The starting design is an antibody Fv modelled against a bacterial sigma-70 family RNA polymerase sigma factor. Nobody has measured binding here: every structure and outcome comes from a prediction model.

Target: MLAIVLTQARQAAVSYRCSVEDLVQAGCIGLGEAIEGYDVRRGARFSTVAWTWIRRRIGEEVVRLSGARSRSVMRELSHP

Starting design: VH: EVQLVESGGGLVQPGGSLRLSCAASGYTSILAAYHWVRQAPGKGLEWIGGILPVINLRIFSPKFKGRFTISADTSKNTAYLQMNSLRAEDTAVYYCARDNPIIGMAYWGQGTLVTVSS VL: DIQMTQSPSSLSASVGDRVTITCRASSSVYSIFLHWYQQKPGKAPKLLIYSASSLASGVPSRFSGSRSGTDFTLTISSLQPEDFATYYCQQSYDGFTFGQGTKVEIK

Numbering runs sequentially along each chain. Antibody residues are labelled heavy or light, and all others belong to the target.

The Fv sits across a mostly helical surface. Heavy CDR-H1 and CDR-H2 cover the stretch from Ile4 to Tyr16, while CDR-H3 reaches from Arg55 to the tail at Glu76 through Pro80. Both chains meet the helix bearing Trp51, Trp53, Arg55 and Arg56, and the light chain also touches the loop around Arg42.

## Step 1: Heavy 55 and light 93

The substitutions are heavy Ile55→Leu and light Tyr93→His. The isoleucine rests on Ile4, Thr7 and Gln8, while the tyrosine lies against Val49 and Trp53 and hydrogen-bonds to the Gly37 backbone. The variant scores far below the start. It has no reliable pose, so the contacts cannot tell us which change is responsible.

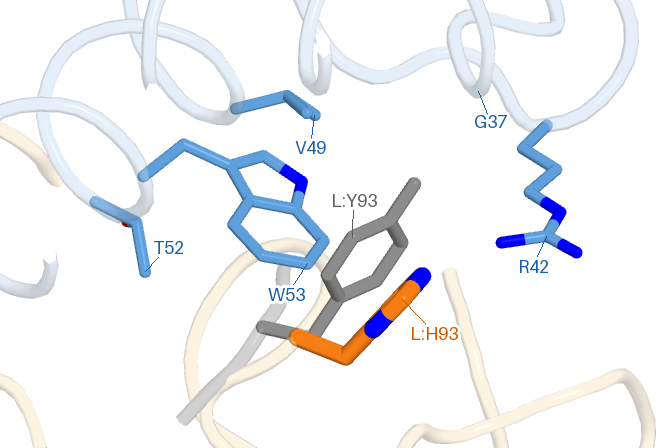
Light Tyr93→His overlaid on the earlier pose near Gly37, Val49 and Trp53, with the old side chain gray, the new one orange and target residues blue. Each close-up shows one of several predicted models, with close polar atoms joined by dashes; the text follows the consensus of the predictions, so the two can differ.

## Step 2: Heavy 27 and light 95

Heavy Tyr27→Ile replaces a ring that leans on and hydrogen-bonds to Glu76, and light Gly95→Arg replaces a residue that grazes Thr48. Predicted affinity falls sharply, and the placement becomes uncertain. A long, positive side chain may be hard to fit where glycine sat, on a face already rich in arginine.

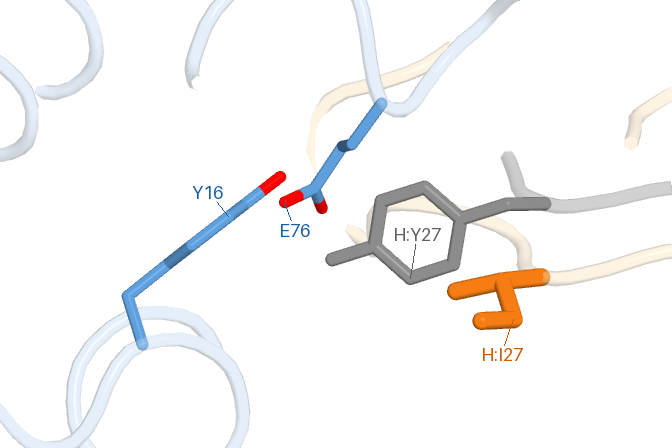
Heavy Tyr27→Ile beside Tyr16 and Glu76.

## Step 3: Heavy 31 and 33

Heavy Leu31→Thr comes with heavy Ala33→Gln. The leucine touches Ala12 and bonds through its backbone to Arg55, while the alanine just brushes Trp51 and Arg55. This is a much poorer predicted binder, with no dependable pose. Losing a hydrophobic side chain could be the cause, as could crowding the alanine's space.

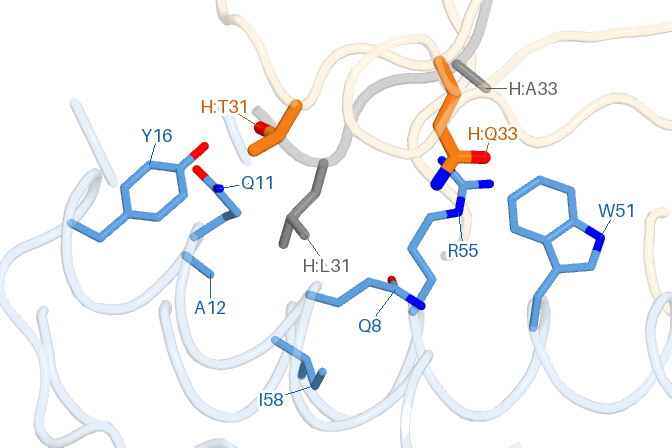
Heavy Leu31→Thr and Ala33→Gln overlaid on the earlier pose near Ala12, Trp51 and Arg55.

## Step 4: Heavy 27 and light 51

Heavy Tyr27→Gln changes the partner of Glu76, and light Ser51→Gly removes a hydroxyl that bonds to Arg56. The variant scores about level with the start, which stays in place. Glutamine only skims Glu76 and glycine makes no lasting contact, suggesting that neither original interaction is essential.

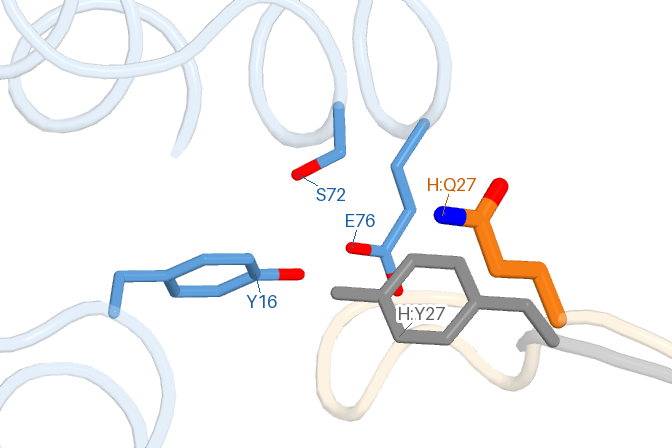
Heavy Tyr27→Gln near Tyr16, Ser72 and Glu76.

## Step 5: Heavy 101 and light 94

Heavy Pro101, which sits against Arg55 and Gly59, and light Asp94, which touches Ala44, change together as Pro101→Lys and Asp94→Tyr. The pair is predicted to diminish binding greatly, and the model cannot settle on a pose. Charge is a plausible reason, since both changes make the antibody more positive near target arginines.

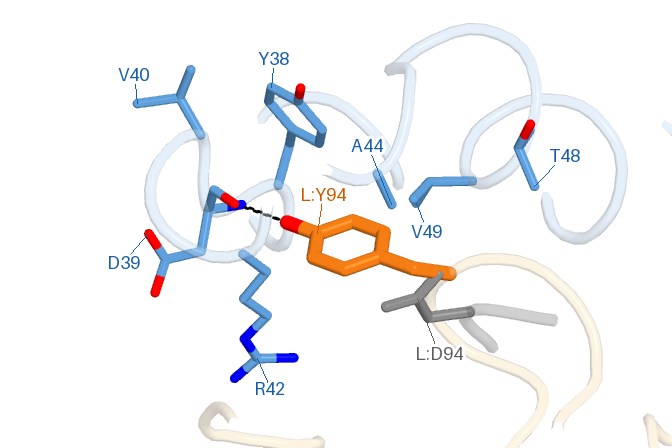
Light Asp94→Tyr beside Arg42, Ala44 and Val49.

## Step 6: Heavy 102 and light 32

Heavy Ile102→Pro and light Ile32→Lys alter residues that each contact Arg56 and bond to it through the backbone. The heavy isoleucine also touches Glu60 and Leu77, and the light one Trp53. The result scores far below the start and has no trustworthy placement. Proline may distort the loop, and lysine may be repelled by Arg56.

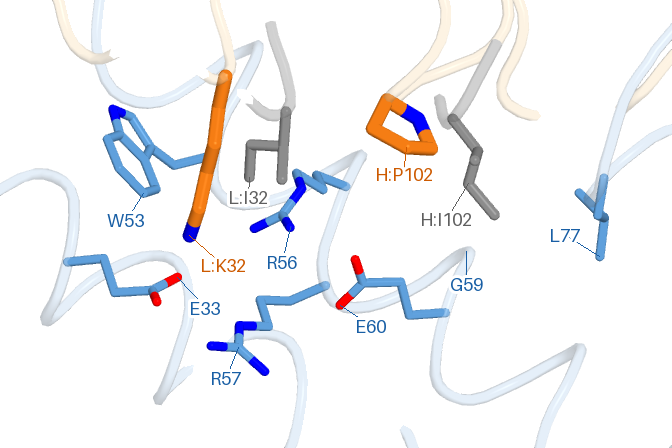
Heavy Ile102→Pro and light Ile32→Lys around Trp53, Arg56 and Glu60.

## Step 7: Heavy 52 and light 32

Heavy Leu52→Asp replaces a side chain lying on Trp51 and Arg55, while light Ile32→Gly removes the one against Trp53 and Arg56. Predicted affinity rises, and this becomes the best design so far.

The aspartate keeps contact with Trp51 and hydrogen-bonds to both it and Gln8. The glycine retains the backbone bond to Arg56, though heavy Ile102 loses its own. Satisfying two polar groups may outweigh the lost hydrophobic contact, but either substitution could be behind the gain.

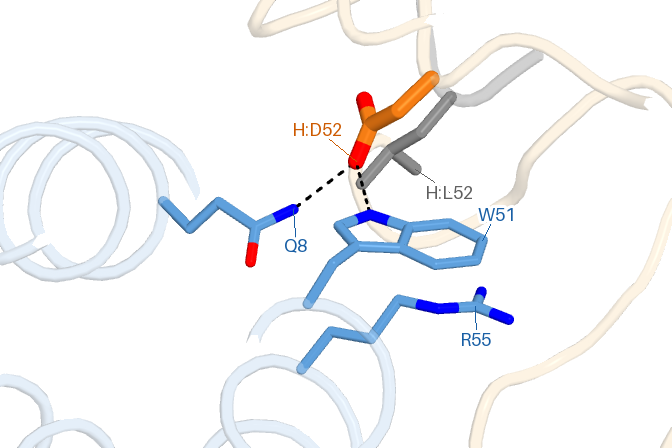
Heavy Leu52→Asp among Gln8, Trp51 and Arg55.

## Step 8: Heavy 103 and light 96

Heavy Ile103→Val shortens a side chain on Ser78, and light Phe96→Tyr adds a hydroxyl to a ring on Trp51. Predicted affinity hardly moves, and neither is kept. Valine shifts to Pro80, and tyrosine trades the Trp51 contact for a hydrogen bond to Arg55, apparently an even exchange.

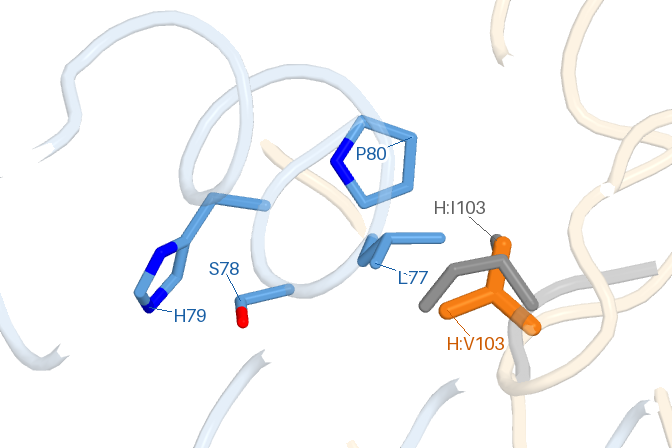
Heavy Ile103→Val beside Ser78, His79 and Pro80.

## Step 9: Light 57 and 94

Light Ser57→Val removes a hydrogen bond to the Pro80 backbone, and light Asp94→Asn neutralizes the residue on Ala44. The variant scores much like the best design so far, which stands. Valine grazes His79, while asparagine meets Arg42 and bonds to the Ala44 backbone. A negative charge seems optional at light 94.

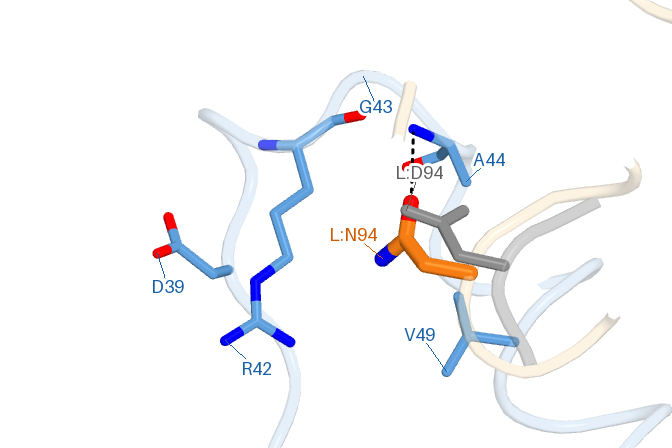
Light Asp94→Asn near Arg42, Gly43 and Ala44.

## Step 10: Heavy 30 and 57

Heavy Ile30→Val trims a residue resting on Gln11, Ala12, Ser15 and Tyr16, and heavy Leu57→Met changes one on Trp51. Together they are predicted to boost binding, and both carry forward.

Valine keeps its hold on the helix except at Tyr16, while methionine reaches Ser47 as well as Trp51. A compact side chain may sit more easily against the helix and a flexible one follow the tryptophan's surface, though their effects are not separated here.

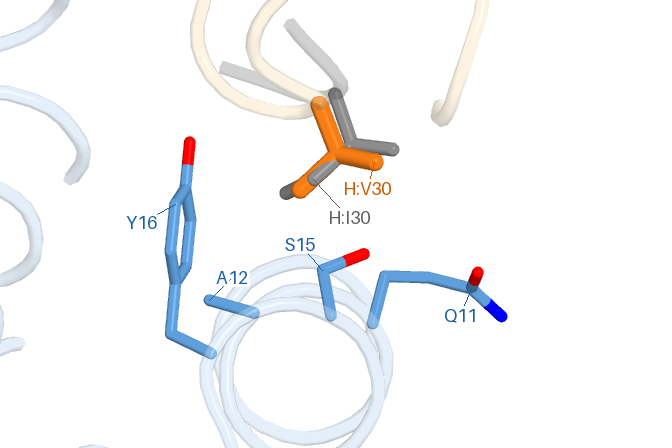
Heavy Ile30→Val against Gln11, Ala12, Ser15 and Tyr16.

## Step 11: Heavy 101 and light 55

Heavy Pro101→Ala alters a contact with Arg55, and light Leu55→Tyr changes a residue with no regular target partner. Predicted binding is essentially unchanged, so both are set aside. Alanine still touches Arg55 and tyrosine finds no partner. Heavy 101 appears able to do without the proline ring when the replacement is small and neutral.

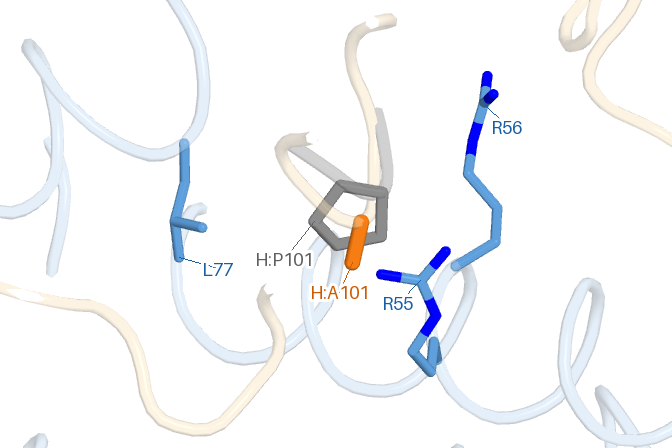
Heavy Pro101→Ala near Arg55, Arg56 and Leu77.

## Step 12: Heavy 55 and 99

Heavy Ile55→Leu, on Ile4, Thr7 and Gln8, is paired with heavy Asp99→Asn, at the salt bridge to Arg55. The variant is a poorer predicted binder than the best design so far. Leucine keeps the same partners, and asparagine hydrogen-bonds to Arg55 without the charge pairing. The lost salt bridge is a natural suspect, but this leucine also appeared in step 1 and may share the cost.

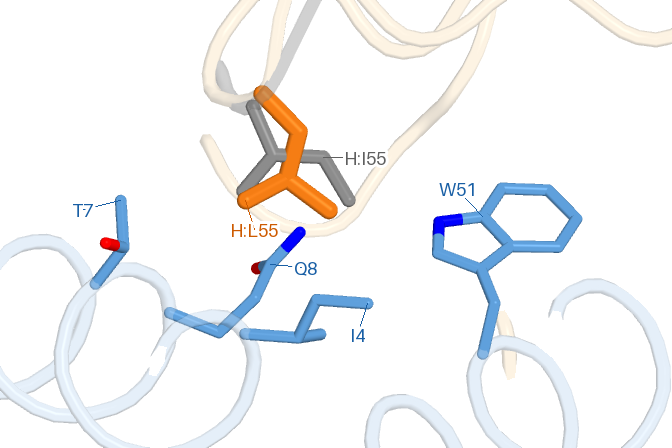
Heavy Ile55→Leu against Ile4, Thr7 and Gln8.

## Step 13: Heavy 31 and light 27

Heavy Leu31→Gln replaces a residue that now lies on Ile58 and Leu77 and bonds through its backbone to Arg55. Light Ser27→Gly removes a side chain touching Arg42. Predicted affinity falls. Both new residues make only glancing contact, and neighbouring heavy Ser29 and Val30 lose interactions too. As in step 3, a polar residue may be a poor match for the greasy spot at heavy 31.

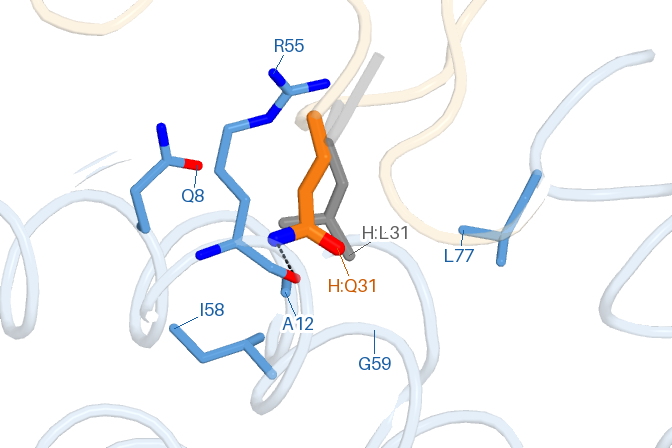
Heavy Leu31→Gln near Arg55, Ile58 and Leu77.

## Step 14: Heavy 29 and light 93

Heavy Ser29→Phe replaces a residue bonded to Tyr16 and, through its backbone, Glu76. Light Tyr93→His replaces one that touches Arg42, Val49 and Trp53 and makes a backbone bond with Thr52. The variant scores above the best design so far and takes its place.

Phenylalanine lies across Tyr16, Glu76 and Leu77, keeping the backbone bond, and heavy Val30 gains contact with Tyr16. Histidine touches the target only lightly. The added ring contact could help, though the pair shares the credit. Histidine is evidently tolerated in this setting, despite step 1.

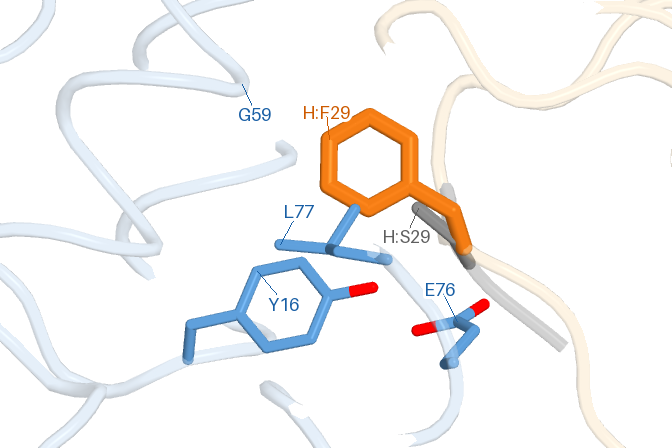
Heavy Ser29→Phe among Tyr16, Glu76 and Leu77.

## Step 15: Heavy 29 and 57

Heavy Phe29→Ser and heavy Met57→Leu restore two starting residues, removing the ring on Tyr16, Glu76 and Leu77 and the methionine on Ser47 and Trp51. The two designs score about the same, so phenylalanine and methionine stay.

Serine hydrogen-bonds to Tyr16 and Glu76, leucine holds Trp51, and light Asp94 gains a salt bridge to Arg42. Neither larger contact looks necessary. Heavy Val30 and light His93 may therefore matter more than their contacts suggest.

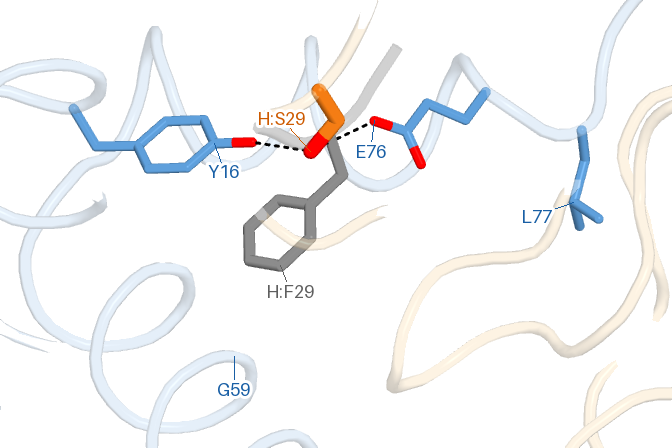
Heavy Phe29→Ser beside Tyr16, Glu76 and Leu77.

## Step 16: Heavy 33 and light 33

Heavy Ala33→Leu enlarges a residue on Trp51, and light Phe33→Leu replaces a ring spanning Thr52, Trp53 and Arg56. Predicted affinity drops steeply. The heavy leucine reaches Arg55 as well as Trp51, but the light one keeps only Arg56, and heavy Ile102 no longer bonds to that arginine. Lost aromatic contact may be the cause, or extra bulk at heavy 33, which step 3 also introduced.

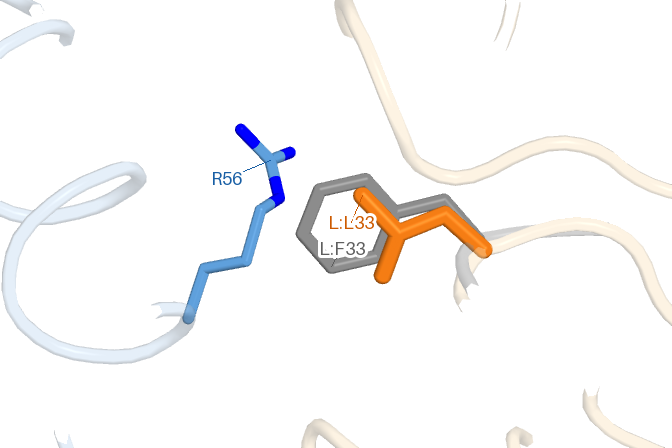
Light Phe33→Leu beside Arg56, with the old binder overlaid on the new pose.

## Step 17: Heavy 106 and light 57

Heavy Ala106→Ile and light Ser57→Phe enlarge residues touching Pro80 and His79, respectively. The pair makes little difference to predicted binding and is not kept. Isoleucine merely brushes Glu76, while phenylalanine stays on His79. The target's tail seems to offer little reward for bulk.

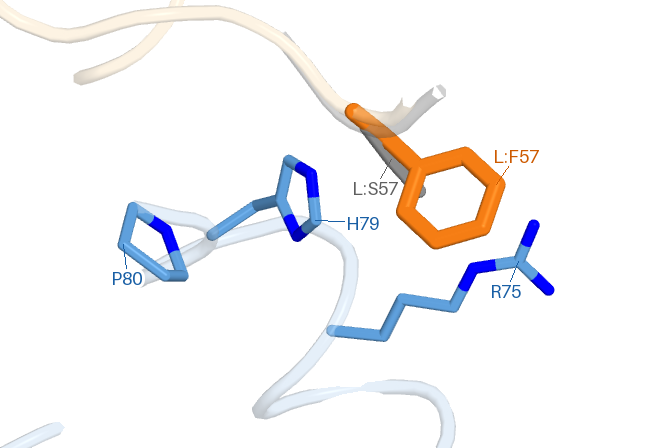
Light Ser57→Phe near Arg75, His79 and Pro80.

## Step 18: Light 32 and 92

Light Gly32→Asp changes a residue whose backbone bonds to Arg56, and light Ser92→Asn one that grazes Thr52. The variant scores below the best design so far. Asparagine settles against Thr52, but aspartate loses the backbone bond and forms no salt bridge with Arg56. Heavy Phe29 and Val30 also lose interactions with Tyr16. Backbone geometry may matter more than charge at light 32.

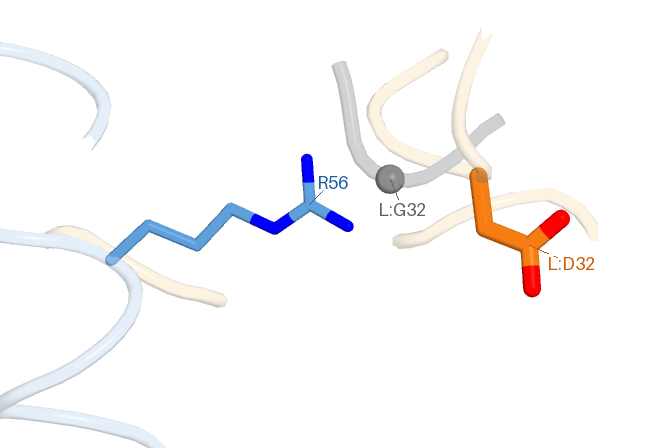
Light Gly32→Asp beside Arg56.

## What the target wants

The best design overall comes from step 14. It scores far above the start and has a confidently modelled interface. It carries heavy Ser29→Phe, Ile30→Val, Leu52→Asp and Leu57→Met, with light Ile32→Gly and Tyr93→His.

Final design: VH: EVQLVESGGGLVQPGGSLRLSCAASGYTFVLAAYHWVRQAPGKGLEWIGGIDPVINMRIFSPKFKGRFTISADTSKNTAYLQMNSLRAEDTAVYYCARDNPIIGMAYWGQGTLVTVSS VL: DIQMTQSPSSLSASVGDRVTITCRASSSVYSGFLHWYQQKPGKAPKLLIYSASSLASGVPSRFSGSRSGTDFTLTISSLQPEDFATYYCQQSHDGFTFGQGTKVEIK

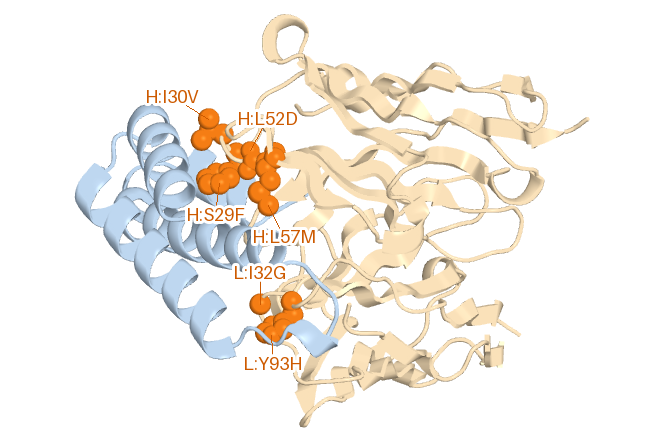
The final complex, with the target pale blue, the binder pale orange and the side chains that differ from the start as orange spheres.

Because substitutions came in pairs, lessons about single positions are inferences. The predictions favor a firm hold on the helix from Trp51 to Arg56. That means aspartate at heavy 99 for Arg55, aspartate at heavy 52 for Gln8 and Trp51, and an aromatic ring at light 33. Small, neutral residues suit heavy 33 and 101, and glycine at light 32 preserves a backbone bond to Arg56.

Around that core, the predictions favor hydrophobic side chains: valine at heavy 30, leucine at heavy 31, isoleucine at heavy 55 and 102, and methionine or leucine at heavy 57. Heavy 29 accepts phenylalanine or serine, light 93 accepts histidine, and contacts with the target's tail are forgiving.

The predictions argue against adding positive charge near the target's arginines, placing either charge at light 32, making heavy 31 polar, enlarging heavy 33 or putting proline at heavy 102.